How does a binder grip a loop that offers little more than backbone and small or aliphatic side chains, flanked by tryptophans and acidic residues? That is the problem at this site on a bacterial nucleotidyltransferase domain-containing protein: nonpolar surface has to be covered without leaving polar groups short of partners.

Target sequence: MTPQTAIDTAVSQVVASSHPSRIIMFGSRAQGTETADSDLDILVIERHISSKVKEMVRLRQAVGNIGMAVDIMVASEKEVEEWGSLPGTALYWAIREGKVLYEAPH

The starting design is a helical minibinder of 91 residues: MSEKEKRKKLKEKNVKYYEELQKALENKESKKKIIKKLDKWIDTLYKLGKVSKRKTKKIKRKYYKKLEKVEYKNISQEVDHIMFMVSKPLF

Backbone model:
């Protein structure tokens, strides 16, 4: 499985398992500095999240084995609006410098 | 002062400390001064309730020793990594 096919699979599984407004790839793979051993770092933005820990575990399970380590960060739209502008934070960096892999219609 | 006003002021301090840290990096201030400014920025996240005190102590213990040993040319990258790790949601 190529890295791009693996990434596409992860996006498809997250979309099938949740109602993301956006999925953003960040970290080394978004910046083009990755190695073969680099994690796939994705931020999944959803309208509502009741438990971040449970949602991250659920989505990680839904993605399954794609031949690379996957690190999933989740944020609600409210969290993005309230906290996404704090400079230097992982959320800020992912939004500003990440690569959008999926954006829901409206 | 209301909770909303306290939060707003803490966010302003977070931005101020971030800017001071970036300026210290640009001005090539000592590693000791950079670590002190990074510490202030991290503490605003704790006060805002975005990270636990336990997590801030864990990150500081894990990474400040590394910062003191890293070559100066790489210090900005290591500071960015620490800010990312401390602000990454979860545990």

Every structure here, and every gain, loss or lack of effect, is computed rather than measured. Each trial edits the baseline, the best design so far, and edits are carried forward only where stated.

## Trial 1

What does M83→R do, placing a positive charge in binder helix 4?

Result: Predicted binding is weaker. The methionine lies against target G88, whereas the arginine meets target W93. The pose shifts, and binder R7 loses its salt bridge to target E82. A nonpolar side chain may be the better cover for the glycine.

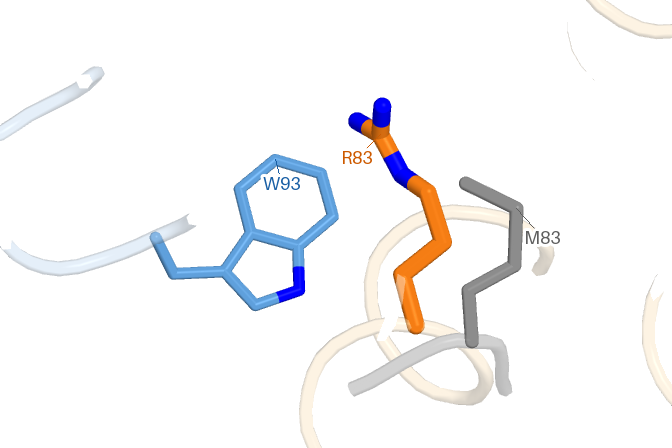
M83→R near target W93, with the old binder overlaid on the new pose, the old side chain gray, the new one orange and the target blue. In every panel, a dashed line is a polar contact in that particular model; the text follows the consensus of the predictions, so the two can differ.

## Trial 2

How does M83→D/P89→A fare, with both edits in helix 4?

Result: Computed binding goes down sharply. In the baseline, M83 touches target G88 and P89 touches target K52 and M73; the variant cannot be placed reliably. Burying a carboxylate could be costly, but the edits' effects cannot be separated.

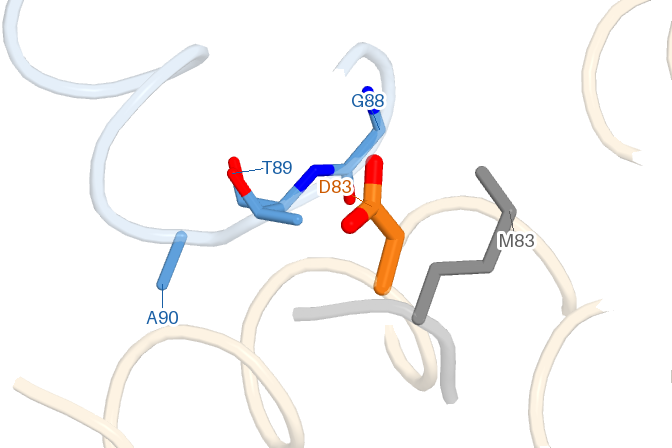
M83→D, overlaid on the baseline pose, near target G88, T89 and A90.

## Trial 3

What happens when F84→N trades a ring in helix 4 for a small amide?

Result: The design is far less likely to bind, by the model. The phenylalanine rests on target F26 and A90, and with asparagine no dependable pose emerges. This nonpolar patch probably cannot repay an amide for shedding its water.

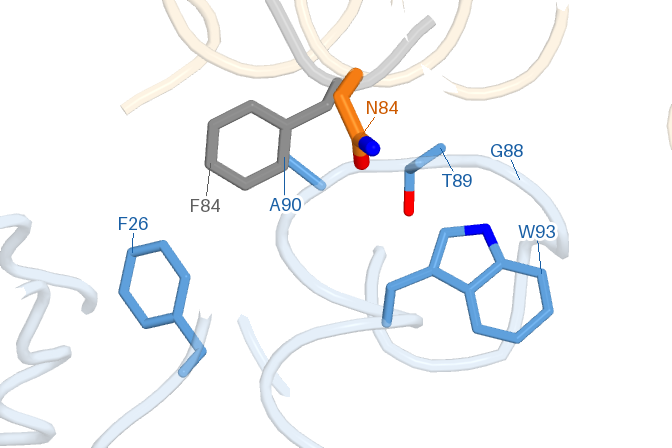
F84→N among target F26, A90 and W93.

## Trial 4

What follows from K11→L, which removes a charge from helix 1?

Result: The edit is predicted to impair binding. Lysine hydrogen-bonds to the backbone of target E82 and lies along target W83 and L86. Leucine keeps only the L86 contact, suggesting that reach and a polar tip are useful here.

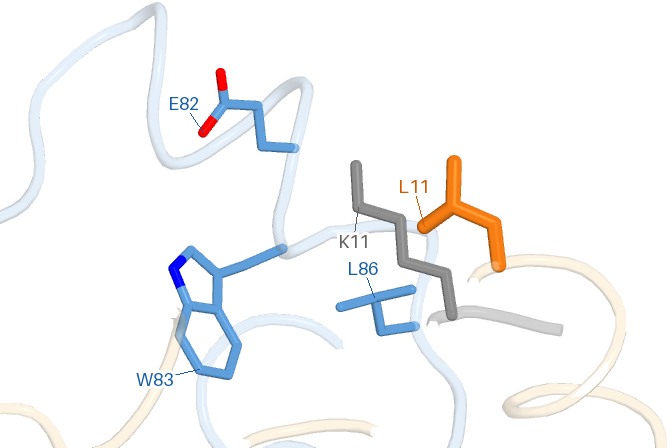
K11→L beside target E82, W83 and L86.

## Trial 5

How does the charge reversal D80→R in helix 4 play out?

Result: Computed binding goes up. The aspartate has no lasting partner on the target, while arginine lies against target W93 and forms a salt bridge with E97. Its length and charge plausibly suit this aromatic and acidic pair. Binder W41 also gains a hydrogen bond to the backbone of target P87. R80 joins the baseline.

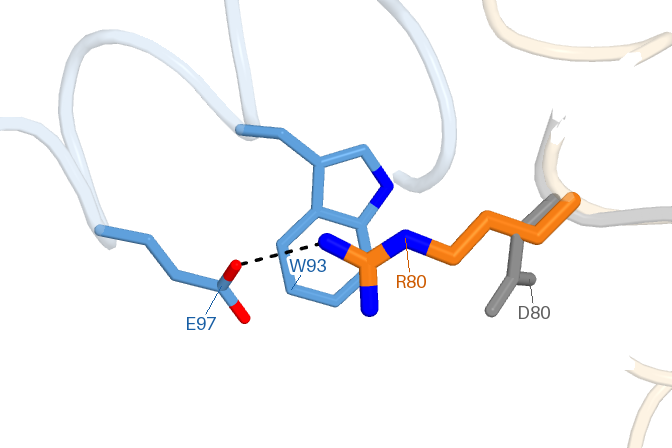
D80→R with target W93 and E97.

## Trial 6

What does N14→V/V15→T do, exchanging polar and nonpolar character between neighbours in helix 1?

Result: Predicted binding is stronger. Where N14 only grazes target L86 and P87, valine settles against L86; T15 keeps the contact with target P87. Binder K11 exchanges its hydrogen bond to target E82 for a salt bridge. Better nonpolar contact may explain the gain, though neither edit is tested alone. Both are carried forward.

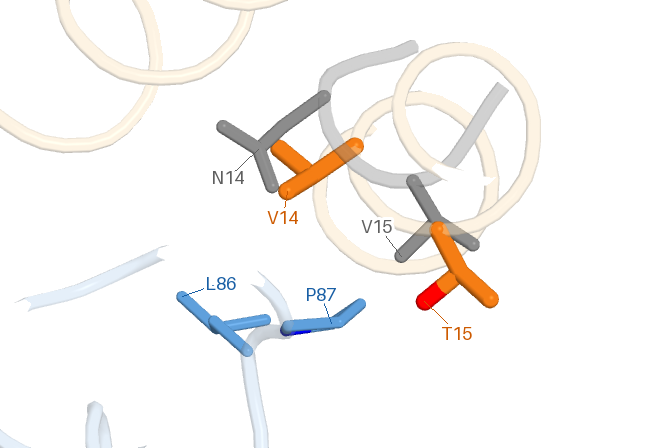
N14→V/V15→T next to target L86 and P87.

## Trial 7

What comes of T15→S/L90→W, a smaller residue in helix 1 and a larger one in helix 4?

Result: Computed binding hardly moves. Serine still touches target P87. L90 meets target W83 in this baseline, but the tryptophan finds no stable contact, so position 90 seems to contribute little.

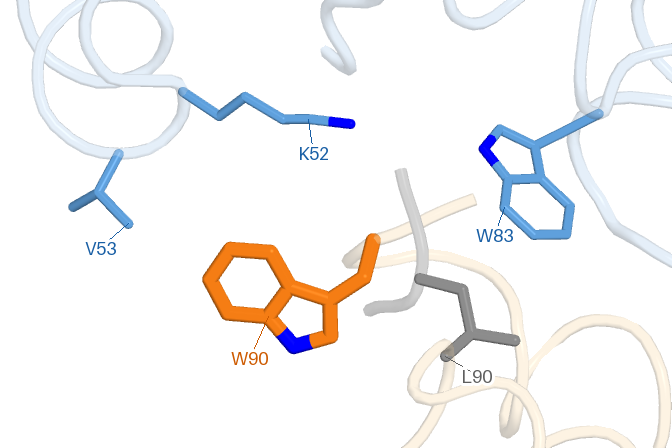
L90→W with target K52, V53 and W83.

## Trial 8

How does W41→Y, an exchange of aromatics in helix 2, affect the design?

Result: It is about as likely to bind, by the model. Tyrosine gives up the tryptophan's contacts with target G88 and T89 but retains the hydrogen bond to the P87 backbone. Both side chains carry a donor, which may be what matters.

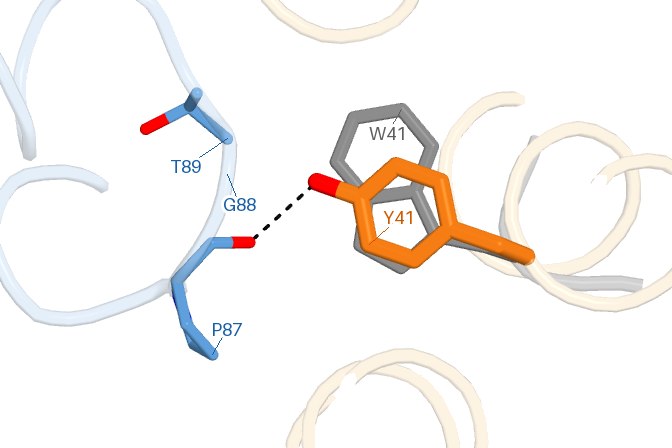
W41→Y beside target P87, G88 and T89.

## Trial 9

What is the effect of R7→Q/Y18→L, removing a charge and a ring from helix 1?

Result: Predicted binding is much weaker. Glutamine touches target W83 but lacks the arginine's salt bridge to E82. Tyrosine spans target P87, G88 and W93, while leucine reaches only P87. Either loss, or both, could be responsible.

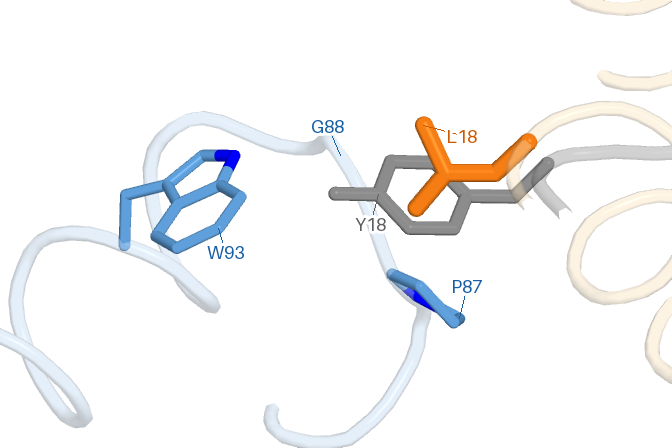
Y18→L near target P87, G88 and W93.

## Trial 10

How does M83→E/S87→I fare, adding an acid and a branched side chain to helix 4?

Result: The pair is predicted to impair binding severely. In the baseline, M83 covers target G88, while S87 touches target T89 and hydrogen-bonds to the A90 backbone. The variant has no trustworthy pose. Isoleucine cannot make that bond and glutamate is costly to bury, so both are suspects.

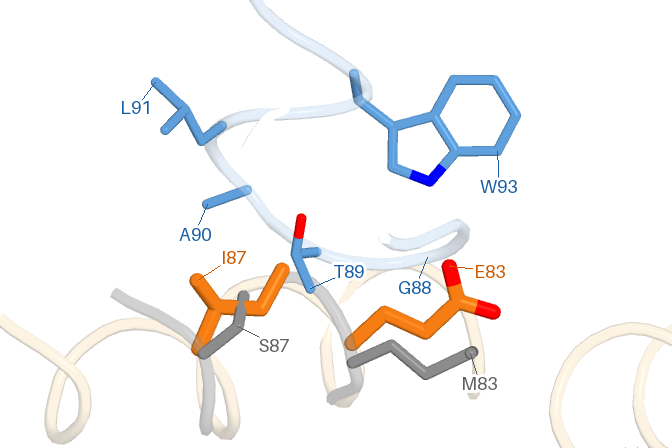
M83→E/S87→I, overlaid on the baseline pose, near target G88, T89 and A90.

## Trial 11

What happens with M83→I/F91→A, in helix 4 and the binder's tail?

Result: Computed binding goes down steeply. Baseline F91 nestles among target M73, E79, W83, A90 and L91, with its backbone hydrogen-bonded to target K52. The variant's placement is uncertain. Alanine would leave much of that space empty, though a branched residue at 83 might also fit poorly against target G88.

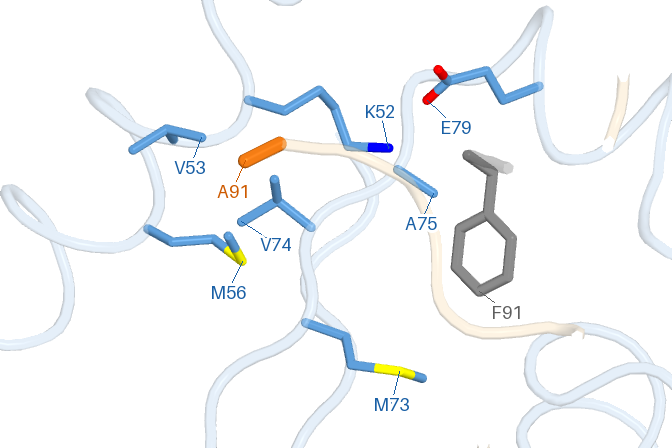
F91→A, overlaid on the baseline pose, near target K52, M73 and E79.

## Trial 12

What does V14→T/L90→Q do, making helices 1 and 4 more polar?

Result: Predicted binding is essentially unchanged. Threonine, shaped much like valine, stays against target L86. Glutamine loses the leucine's contact with target W83, again suggesting that position 90 is tolerant.

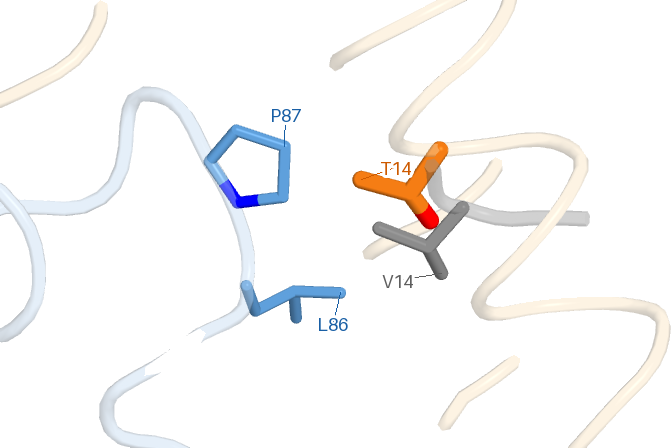
V14→T beside target L86 and P87.

## Trial 13

What follows from G49→M/F84→V, adding bulk in helix 2 and trimming it in helix 4?

Result: The design is more likely to bind, by the model. Glycine scarcely reaches target W83, whereas methionine lies against it. Valine loses the phenylalanine's contact with target F26 but keeps A90. Set beside F84→N, this suggests that position 84 needs nonpolar character more than a ring. Neither edit can be credited alone, and both enter the baseline.

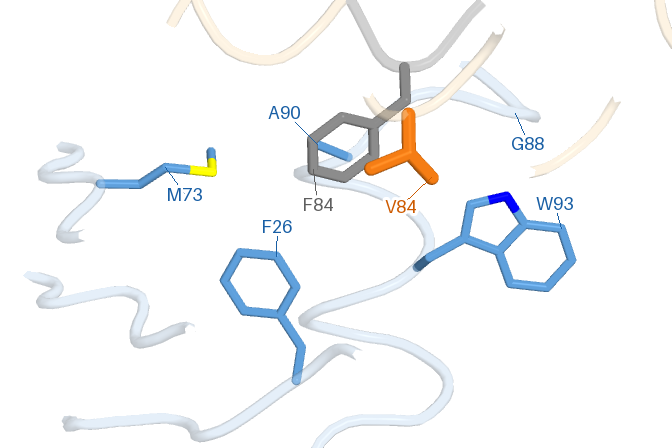
F84→V with target F26, M73 and A90.

## Trial 14

How does I59→T, a polar substitution in helix 3, turn out?

Result: Computed binding stays about level. Neither residue holds a contact with the target. Elsewhere, binder R54 gains a salt bridge to target E79 but also nears the positive target K52, effects that may offset each other.

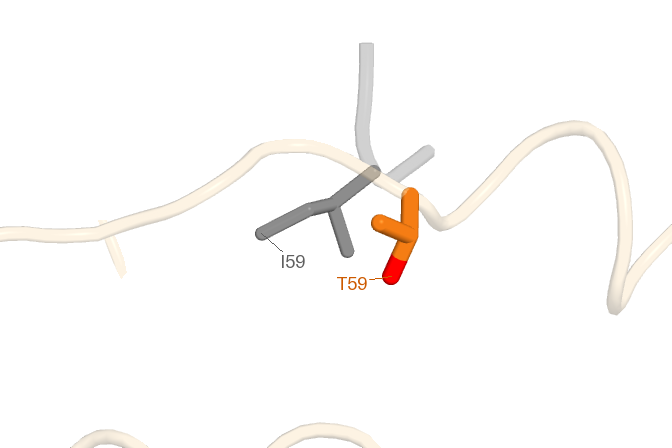
I59→T, with no target residue near enough to draw.

## Trial 15

What is the effect of Y18→T/R80→L, shortening side chains in helices 1 and 4?

Result: Predicted binding is weaker. Threonine touches target P87 and hydrogen-bonds to its backbone, but lacks the tyrosine's reach to G88 and W93. Leucine loses the arginine's contacts with target W93 and E97. Uncovering W93 and breaking the salt bridge are both plausible causes.

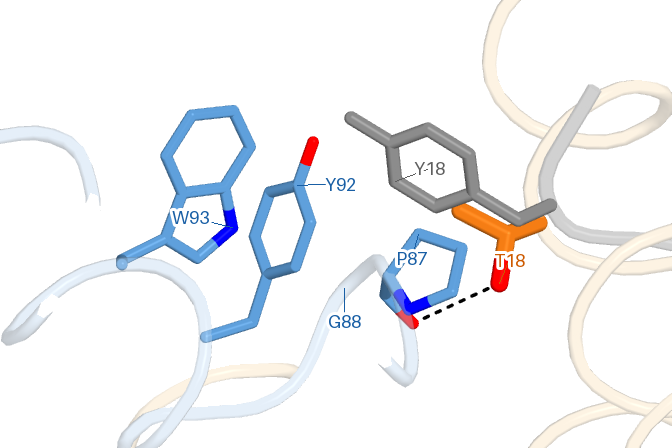
Y18→T near target P87, G88, Y92 and W93.

## Trial 16

What does E19→N/I59→T do, in helices 1 and 3?

Result: The pair is predicted to leave binding much as it is. Neither position engages the target steadily, before or after. Binder R7 loses its salt bridge to target E82, while binder R54 gains one to target E79.

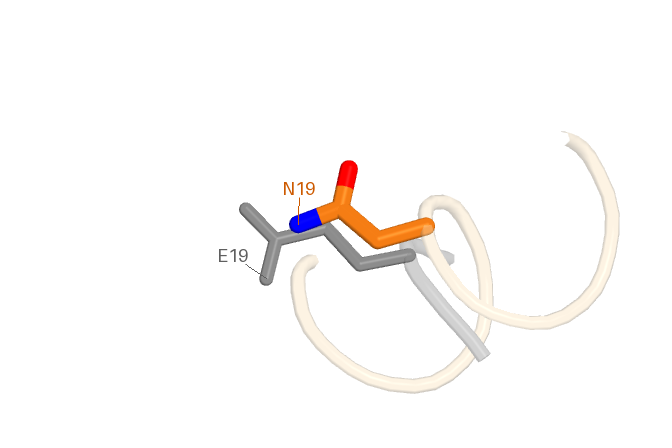
E19→N, with no target residue within drawing range.

## The final design

The best design carries N14→V/V15→T/G49→M/D80→R/F84→V, and its predicted binding is much stronger than that of the start.

Final sequence: MSEKEKRKKLKEKVTKYYEELQKALENKESKKKIIKKLDKWIDTLYKLMKVSKRKTKKIKRKYYKKLEKVEYKNISQEVRHIMVMVSKPLF

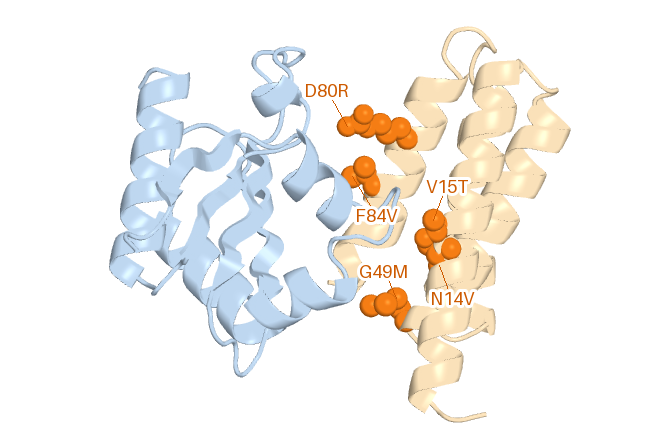
The final complex, with the target pale blue, the binder pale orange and side chains that differ from the start as orange spheres.

## What this target wants

The predictions favor nonpolar cover for the target loop from L86 to A90: a compact branched residue at binder position 14, tyrosine at 18, methionine at 83 and a hydrophobic residue at 84. An aromatic donor at 41 and serine at 87 supply hydrogen bonds to the loop's backbone, while binder L48, M49 and F91 gather around target W83.

At the edges, they favor long, positive side chains: binder R7 and K11 near target E82, binder R80 at target W93 and E97, and binder K88 near target D41 and D71. Support is most direct for positions 11, 80, 83 and 84, where single edits change the outcome; 48 and 88 are judged from contacts alone.

The predictions argue against charge at 83, a polar amide at 84 and leucine at 11. Less certainly, since the evidence comes from paired edits, they disfavor removing the rings at 18 and 91 or the hydroxyl at 87. Binder positions 19, 59 and 90 appear to leave room for change.